# Fitting a nanobody to a DUF433 protein

A phenylalanine sits on a helix of our target, a DUF433 domain-containing protein from Alphaproteobacteria. The site around it takes in neighboring helices, a loop bearing prolines and the N-terminal stretch. What should a nanobody offer such a surface? Every structure and outcome here comes from computation, and none from an experiment.

Target sequence: MTIKVAVRSDVVCDPTVMSGDPVVRGTRVPAETILAYLRAGYSAQEIFTDYPSLPIDGIDAVIRWAEATHGADWRSPETAAADR

Starting nanobody: QVQLQESGGGLVQAGGSLRLSCTTSGFDSDFDFLSWFRQAPGEEREFVGAIRVRSDSTDYADSVEGRFTISRDNAKNTFYLQMNSLKTEDTAVYYCARLKVELISGTLIITADVWGQGTQVTVSS

Here is the predicted structure of the unmutated complex.
């Protein structure tokens, strides 16, 4: 059964964290770094392994941020994301 | 068959504490998170918190952060939700669930393999 855990994580800019670069709230994980993993086709497990501080919905937070920042095509042809 | 069994629910005064247990029927590591949810009457199931199976890192909903703690039994198949400083707003049926997390075509899919039957927590003023 698919569930909606999602409510809480977002991407934020805090001047005291990573000089204000966008990070997943409550972490020092840069949103742009997670976006790069997503575009490269890494699995959720690989991302969580490399960034263990991510909350359960942290990847989803980056996806929402990427869509807001780059549009619906955020993984799309300019970044060479093929169907995966 | 993998099964989840919650226990430890009951009636407690506001400001009090209660510990819930969630026992899984195996040592299977095929899931990514053990999570607690709650549902008050007329509401959707609400995320409470999760513990990541491989690292024991935890995260919590804002409404319970600092008051609730998830832990697991040493080498056993039991997980706990310690609830402190309880409020009447915490009244709900509490469920545990085993979750898998996958990225499929750039979409995050969270699937509950198994749900418990739920245990009632009632916080009186």
């Amino acid at each position: 059964m698919t569930i909606k855990v999602a409510v809480r994580s977002d991407v934020v800019c805090d001047p005291t964290v990573m000089s204000g670069d966008p990070v997943v709230r409550g972490t020092r994980v840069p949103a742009e770094t997670i976006l790069a993993y997503l575009r490269a086709g890494y699995s959720a497990q690989e991302i969580f392994t490399d960034y263990p501080s991510l909350p359960i919905d942290g990847i989803d937070a980056v996806i929402r941020w990427a869509e807001a920042t780059h549009g619906a095509d955020w993984r799309s042809p300019e970044t060479a994301a093929a169907d995966r | 068959q993998v099964q989840l069994q919650e226990s430890g629910g009951g009636l407690v005064q506001a400001g009090g504490s209660l510990r819930l247990s969630c026992t899984t029927s195996g040592f299977d590591s095929d899931f990514d998170f053990l999570s607690w949810f709650r549902q008050a009457p007329g509401e959707e199931r609400e995320f409470v918190g999760a513990i990541r199976v491989r690292s024991d890192s935890t995260d919590y909903a804002d409404s319970v952060e600092g008051r609730f703690t998830i832990s697991r039994d040493n080498a056993k198949n039991t997980f706990y939700l310690q609830m402190n400083s309880l409020k009447t707003e915490d009244t709900a049926v509490y469920y545990c669930a085993r979750l898998k997390v996958e990225l499929i075509s750039g979409t995050l899919i969270i699937t509950a393999d198994v749900w418990g039957q739920g245990t009632q927590v009632t916080v009186s003023s």

Numbering runs sequentially along each chain, without an antibody scheme. That phenylalanine is target Phe48, met at the start by binder Phe33, Arg52 and Val101, from the CDR1, CDR2 and CDR3 loops respectively. Each round mutates the working design, the best nanobody so far.

## CDR2 and the helical face

What happens with R52S/S57R? The modelled interaction gets much stronger, and both mutations enter the working design. Binder Arg52 gives up its packing and hydrogen bond with target Phe48. Where binder Ser57 only grazed target Pro52, Arg57 lies against target Pro55 and hydrogen-bonds to the Ser53 backbone. Binder Arg54 now covers Phe48, which may make Arg52 dispensable.

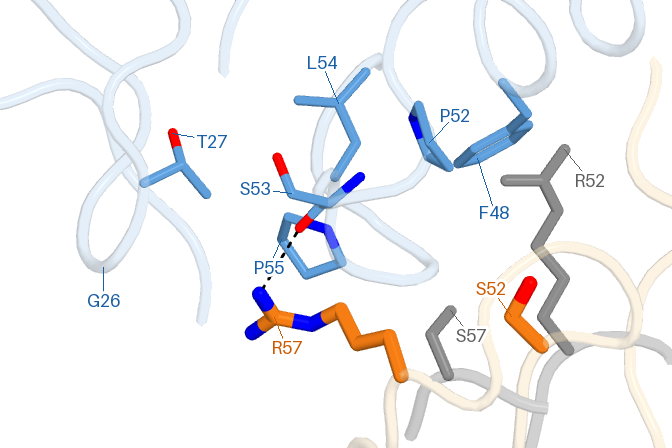
R52S/S57R, with old side chains in gray, new ones in orange, and target residues including Phe48, Ser53 and Pro55 in blue. Each close-up shows one of several predicted models, with close polar atoms joined by dashes; some don't hold up in repeat predictions, and the text doesn't count them.

How does D32N/L103I fare? It is predicted to bind worse. Binder Ile103 keeps leucine's contacts with target Leu38, Ala44 and Ile59, but binder residue 32 and the Val101 backbone lose their hydrogen bonds to target Gln45, the likelier cost.

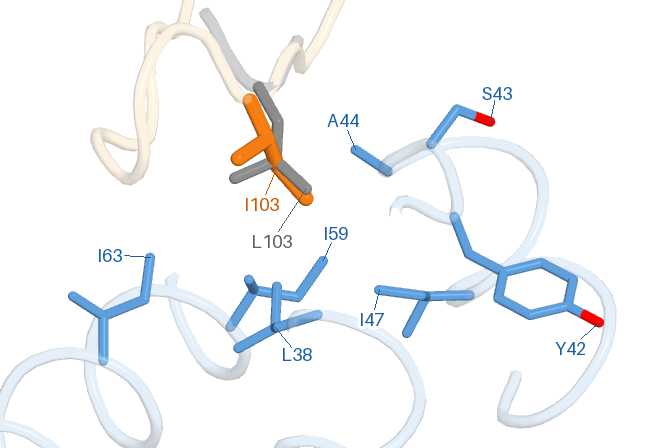
L103I among target Leu38, Ala44 and Ile59.

What about D59N/A112K? The calculation strongly disfavors it and cannot place the nanobody reliably. In the working design, binder Asp59 rests on target Pro55 and Ile56 and hydrogen-bonds to the latter's backbone, while binder Ala112 pairs backbones with target Met1. Either mutation could be responsible.

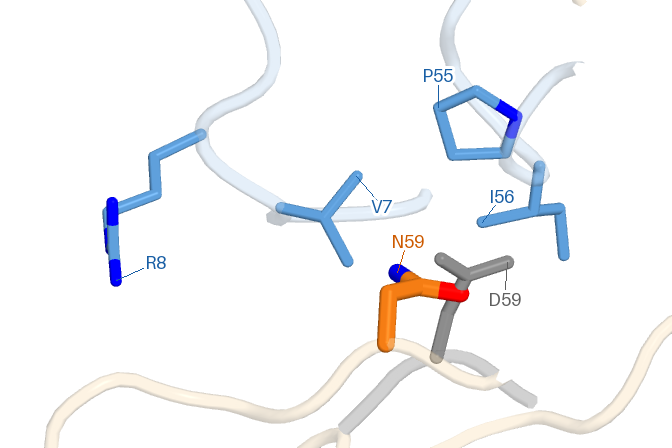
D59N near target Arg8, Pro55 and Ile56.

Where does D59V/V101M lead? It is expected to reduce affinity sharply, and the pose is uncertain. Valine cannot reproduce binder Asp59's side-chain hydrogen bond, and methionine might crowd target Phe48, which binder Val101 touches.

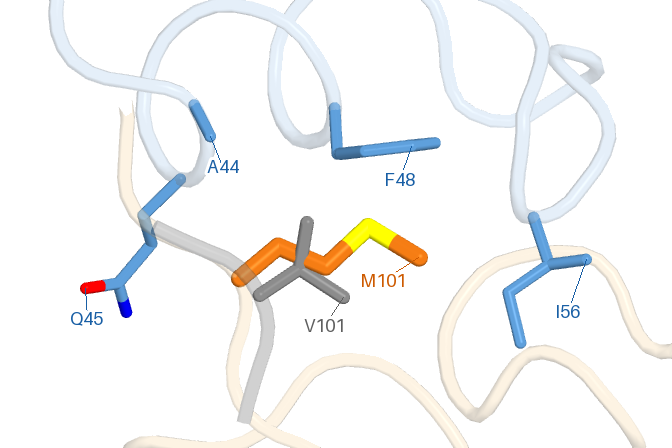
V101M beside target Ala44, Gln45 and Phe48.

What do the asparagines of D32N/S52N/R57N do? They are expected to hurt. Binder Asn52 merely brushes target Phe48, and binder Asn57 touches target Ser53 without arginine's hydrogen bond or its contact with target Pro55. Once again, D32N comes with lost hydrogen bonds to target Gln45.

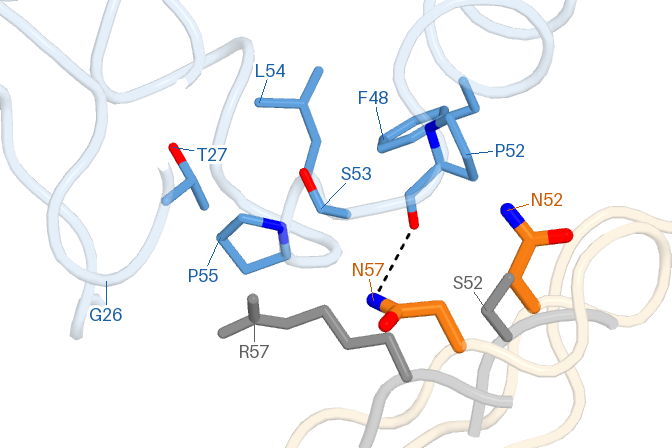
S52N/R57N near target Phe48, Ser53 and Pro55.

## The N-terminal stretch and the surroundings of Phe48

How does the target take L99Y/E102H/A112Y? Predicted binding is far worse, with no dependable pose. Binder Leu99 and Ala112 ordinarily meet target Ile3 and Met1, where tyrosines may be too bulky. Binder Glu102 only skims the target, though its replacement could also contribute.

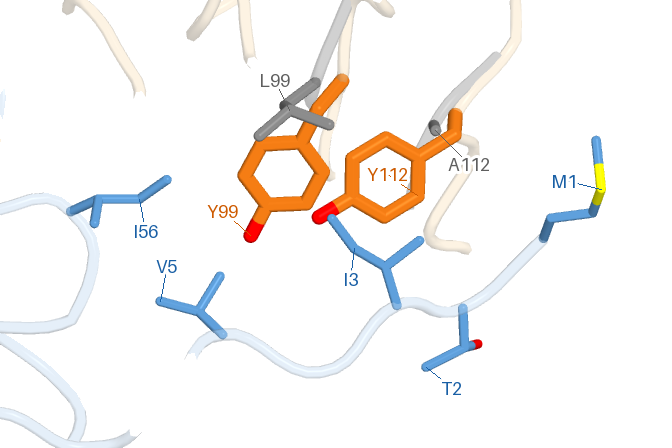
L99Y/A112Y laid onto the earlier pose, near target Met1, Ile3 and Val5.

What would you expect from R54H/V101Q? The modelled interaction gets weaker. Both new residues still touch target Phe48, and binder Gln101 hydrogen-bonds to the target Ile56 backbone. Hydrogen bonds to target Gln45 and Thr49 disappear, however, perhaps outweighing that gain.

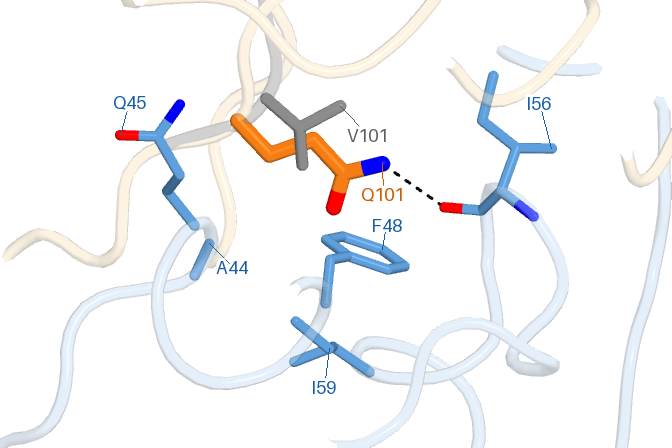
V101Q among target Gln45, Phe48 and Ile56.

And from D32Y/R54S/L108F? Predicted affinity is about unchanged, so the working design stands. Binder residues 32 and 54 let go of the target, but binder Phe31 settles against target Gln45 and Phe48, possibly compensating. Binder Phe108 meets target Ile59 and Asp60, as leucine does.

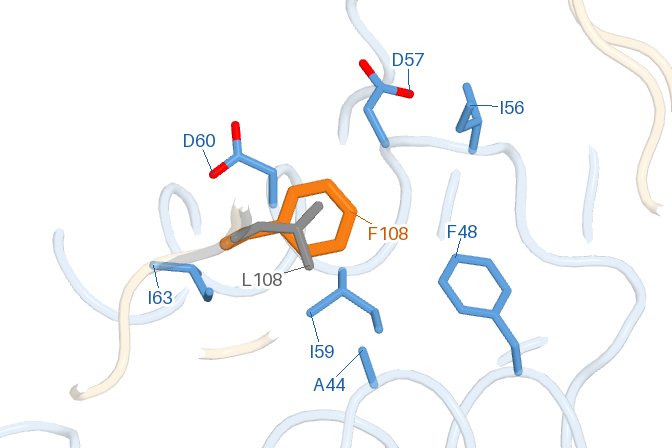
L108F beside target Ile59 and Asp60.

## The loop from Pro52 to Ile56

What does R54D/D59M do? It is expected to hurt badly, and no trustworthy pose emerges. It reverses the charge of binder Arg54, which contacts target Phe48 and Thr49, and again removes binder Asp59, making that aspartate a recurring suspect.

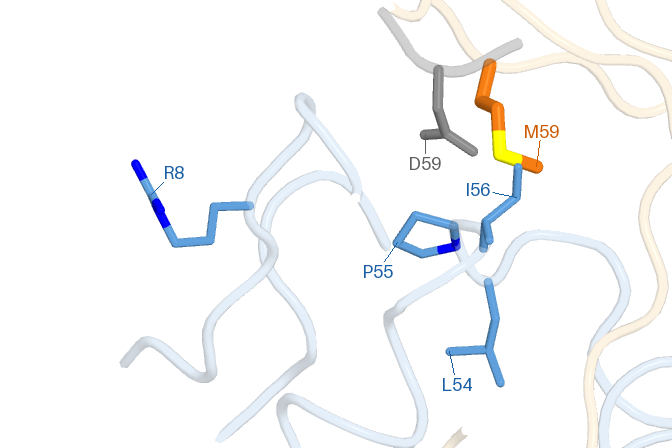
D59M near target Arg8, Pro55 and Ile56.

How does R57Y/V101L/T111A compare? It is predicted to bind far worse. Binder Tyr57 lies against target Pro52 and Leu54, without arginine's hydrogen bond to target Ser53. Binder Leu101 loses the backbone bond to target Gln45, binder Ala111 scarcely reaches target Met1, and binder Ser55 releases Pro52. The cost may be spread across these sites.

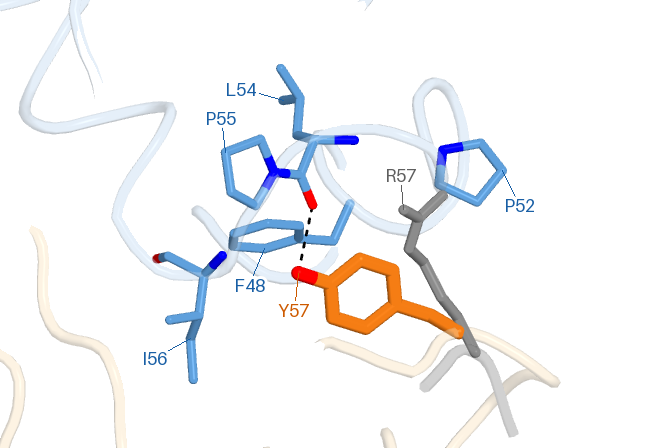
R57Y near target Pro52, Leu54 and Pro55, with the old binder laid onto the new pose.

What follows from S55R/L108Y? It is expected to enhance affinity, and both mutations are carried forward. Binder Arg55 stays against target Pro52, though without serine's hydrogen bond. Binder Tyr108 keeps leucine's contacts, reaches target Phe48 and hydrogen-bonds to the target Ile56 backbone. Phenylalanine here made no such bond, so the hydroxyl plausibly matters, although neither substitution is tested alone.

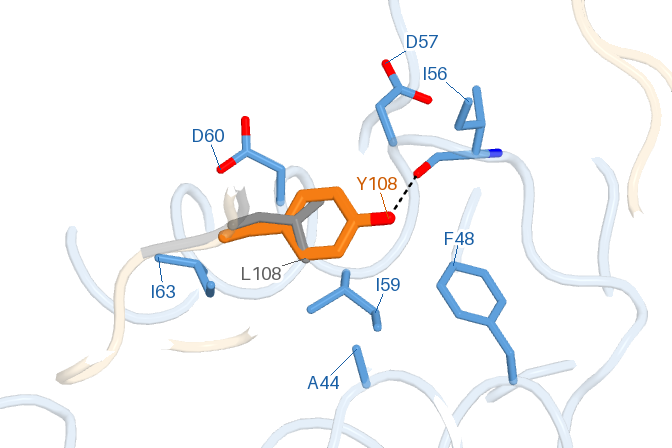
L108Y among target Phe48, Ile56, Ile59 and Asp60.

## CDR3 and its neighbors

What comes of D59K/L99Y/I110E? The modelled interaction gets far weaker, and the placement is unreliable. Binder Ile110 pairs backbones with target Ile3 and nestles among target Ile3, Val5 and Ile56, where burying a charge should be costly. The reversed charge at binder position 59 and added bulk at 99 are also candidates.

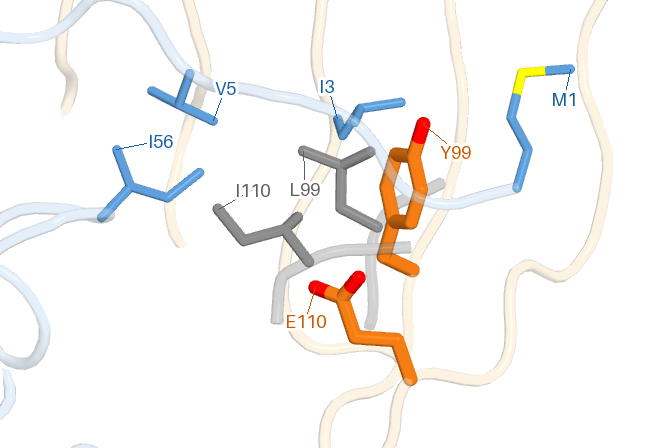
L99Y/I110E laid onto the earlier pose, near target Ile3, Val5 and Ile56.

What is the effect of L34M/S105G? The calculation disfavors it. Before and after, binder residue 34 has no lasting target contact and residue 105 only grazes target Arg75, so the contacts do not explain this result.

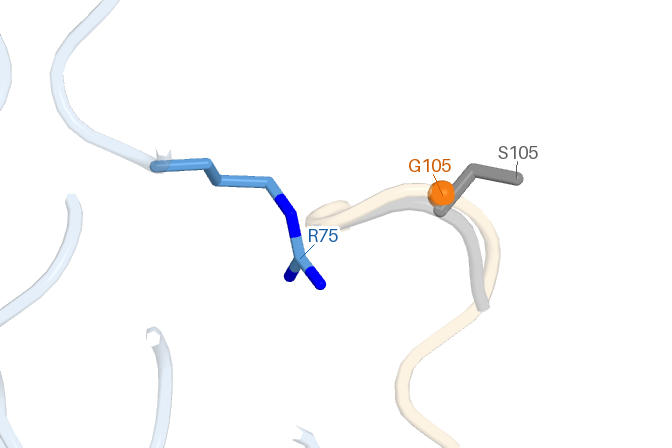
S105G beside target Arg75.

How about L99I/Y108H? It is expected to reduce affinity greatly. Binder Ile99 hardly reaches target Ile3, where leucine sat. Binder His108 still touches target Ile59 and Asp60 but loses target Phe48 and the Ile56 hydrogen bond, and the binder Val101 backbone releases target Gln45. Both replacements may lack the necessary reach.

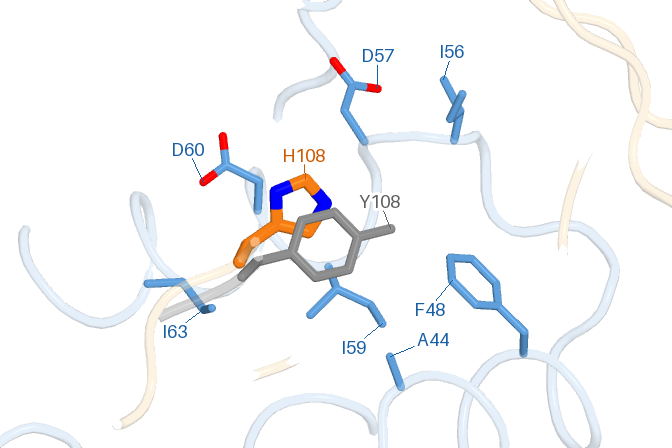
Y108H near target Phe48, Ile56, Ile59 and Asp60.

Where does R54S/L103I/S105R leave us? It is predicted to bind better and becomes the working design. Binder Ser54 leaves target Phe48, as do binder Val101 and Tyr108, while binder Arg55 moves onto it and hydrogen-bonds to the target Leu54 backbone. Binder Ile103 keeps leucine's partners. Binder Arg105 brings a positive charge close to target Arg75, which should be repulsive, so the rearrangement of Arg55 is the more plausible, though unproven, explanation.

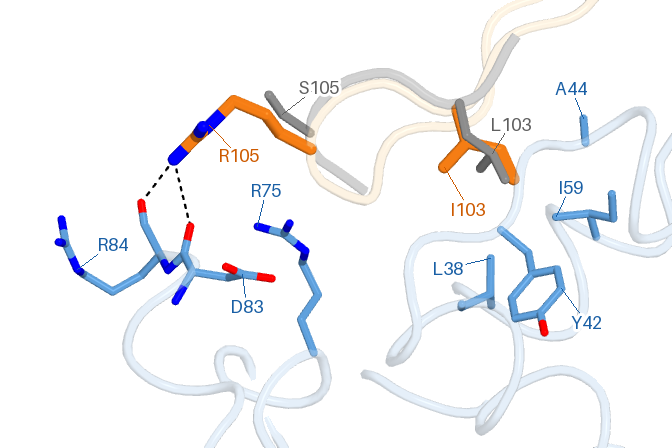
L103I/S105R near target Leu38, Ala44, Ile59 and Arg75.

What does S52Q/V101A bring? The modelled interaction holds about steady, and neither mutation is kept. Both new side chains only skim the target. Binder residues 55 and 101 lose hydrogen bonds, perhaps offset as binder Phe47 and Ile110 close on target Ile56 and binder Tyr108 regains target Phe48.

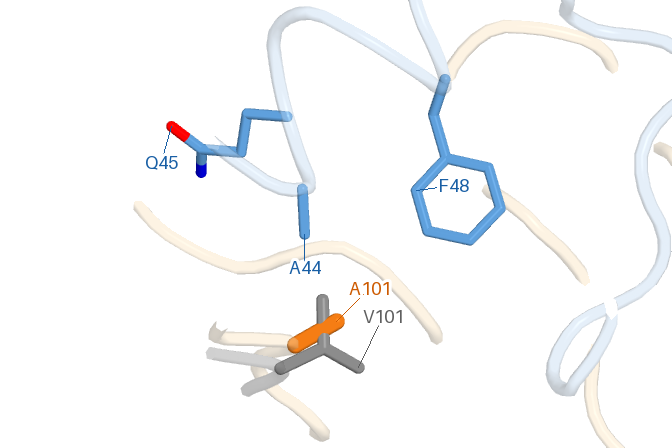
V101A beside target Ala44, Gln45 and Phe48.

## The whole interface

The best design overall carries R52S/R54S/S55R/S57R/L103I/S105R/L108Y and is predicted to bind far better than the starting nanobody.

Its sequence: QVQLQESGGGLVQAGGSLRLSCTTSGFDSDFDFLSWFRQAPGEEREFVGAISVSRDRTDYADSVEGRFTISRDNAKNTFYLQMNSLKTEDTAVYYCARLKVEIIRGTYIITADVWGQGTQVTVSS

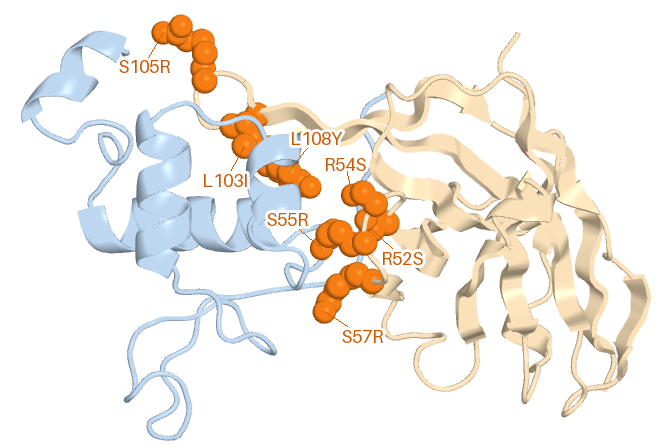
The final complex, with the target in pale blue, the binder in pale orange and side chains that differ from the start as orange spheres.

So what does this target want? Along its loop from Pro52 to Ile56, the predictions favor side chains that hydrogen-bond to exposed backbone while also packing: binder Arg55, Arg57, Asp59 and Tyr108. They favor covering target Phe48 with binder Phe33 and a CDR2 arginine, whose position can vary.

At the target's N-terminal stretch, the favored designs keep hydrophobic binder Phe37, Phe47, Leu99 and Ile110, with backbone pairing through Ile110 and the small Ala112. Leucine or isoleucine at binder position 103 meets the helical patch. Hydrogen bonds from binder Asp32 and the Val101 backbone to target Gln45 seem useful, though replaceable.

The predictions disfavor every variant that replaces binder Asp59, Arg57 or Leu99, as well as those with a charge at 110, bulk at 112 or histidine at 108. Because these mutations always come with others, each warning remains an inference.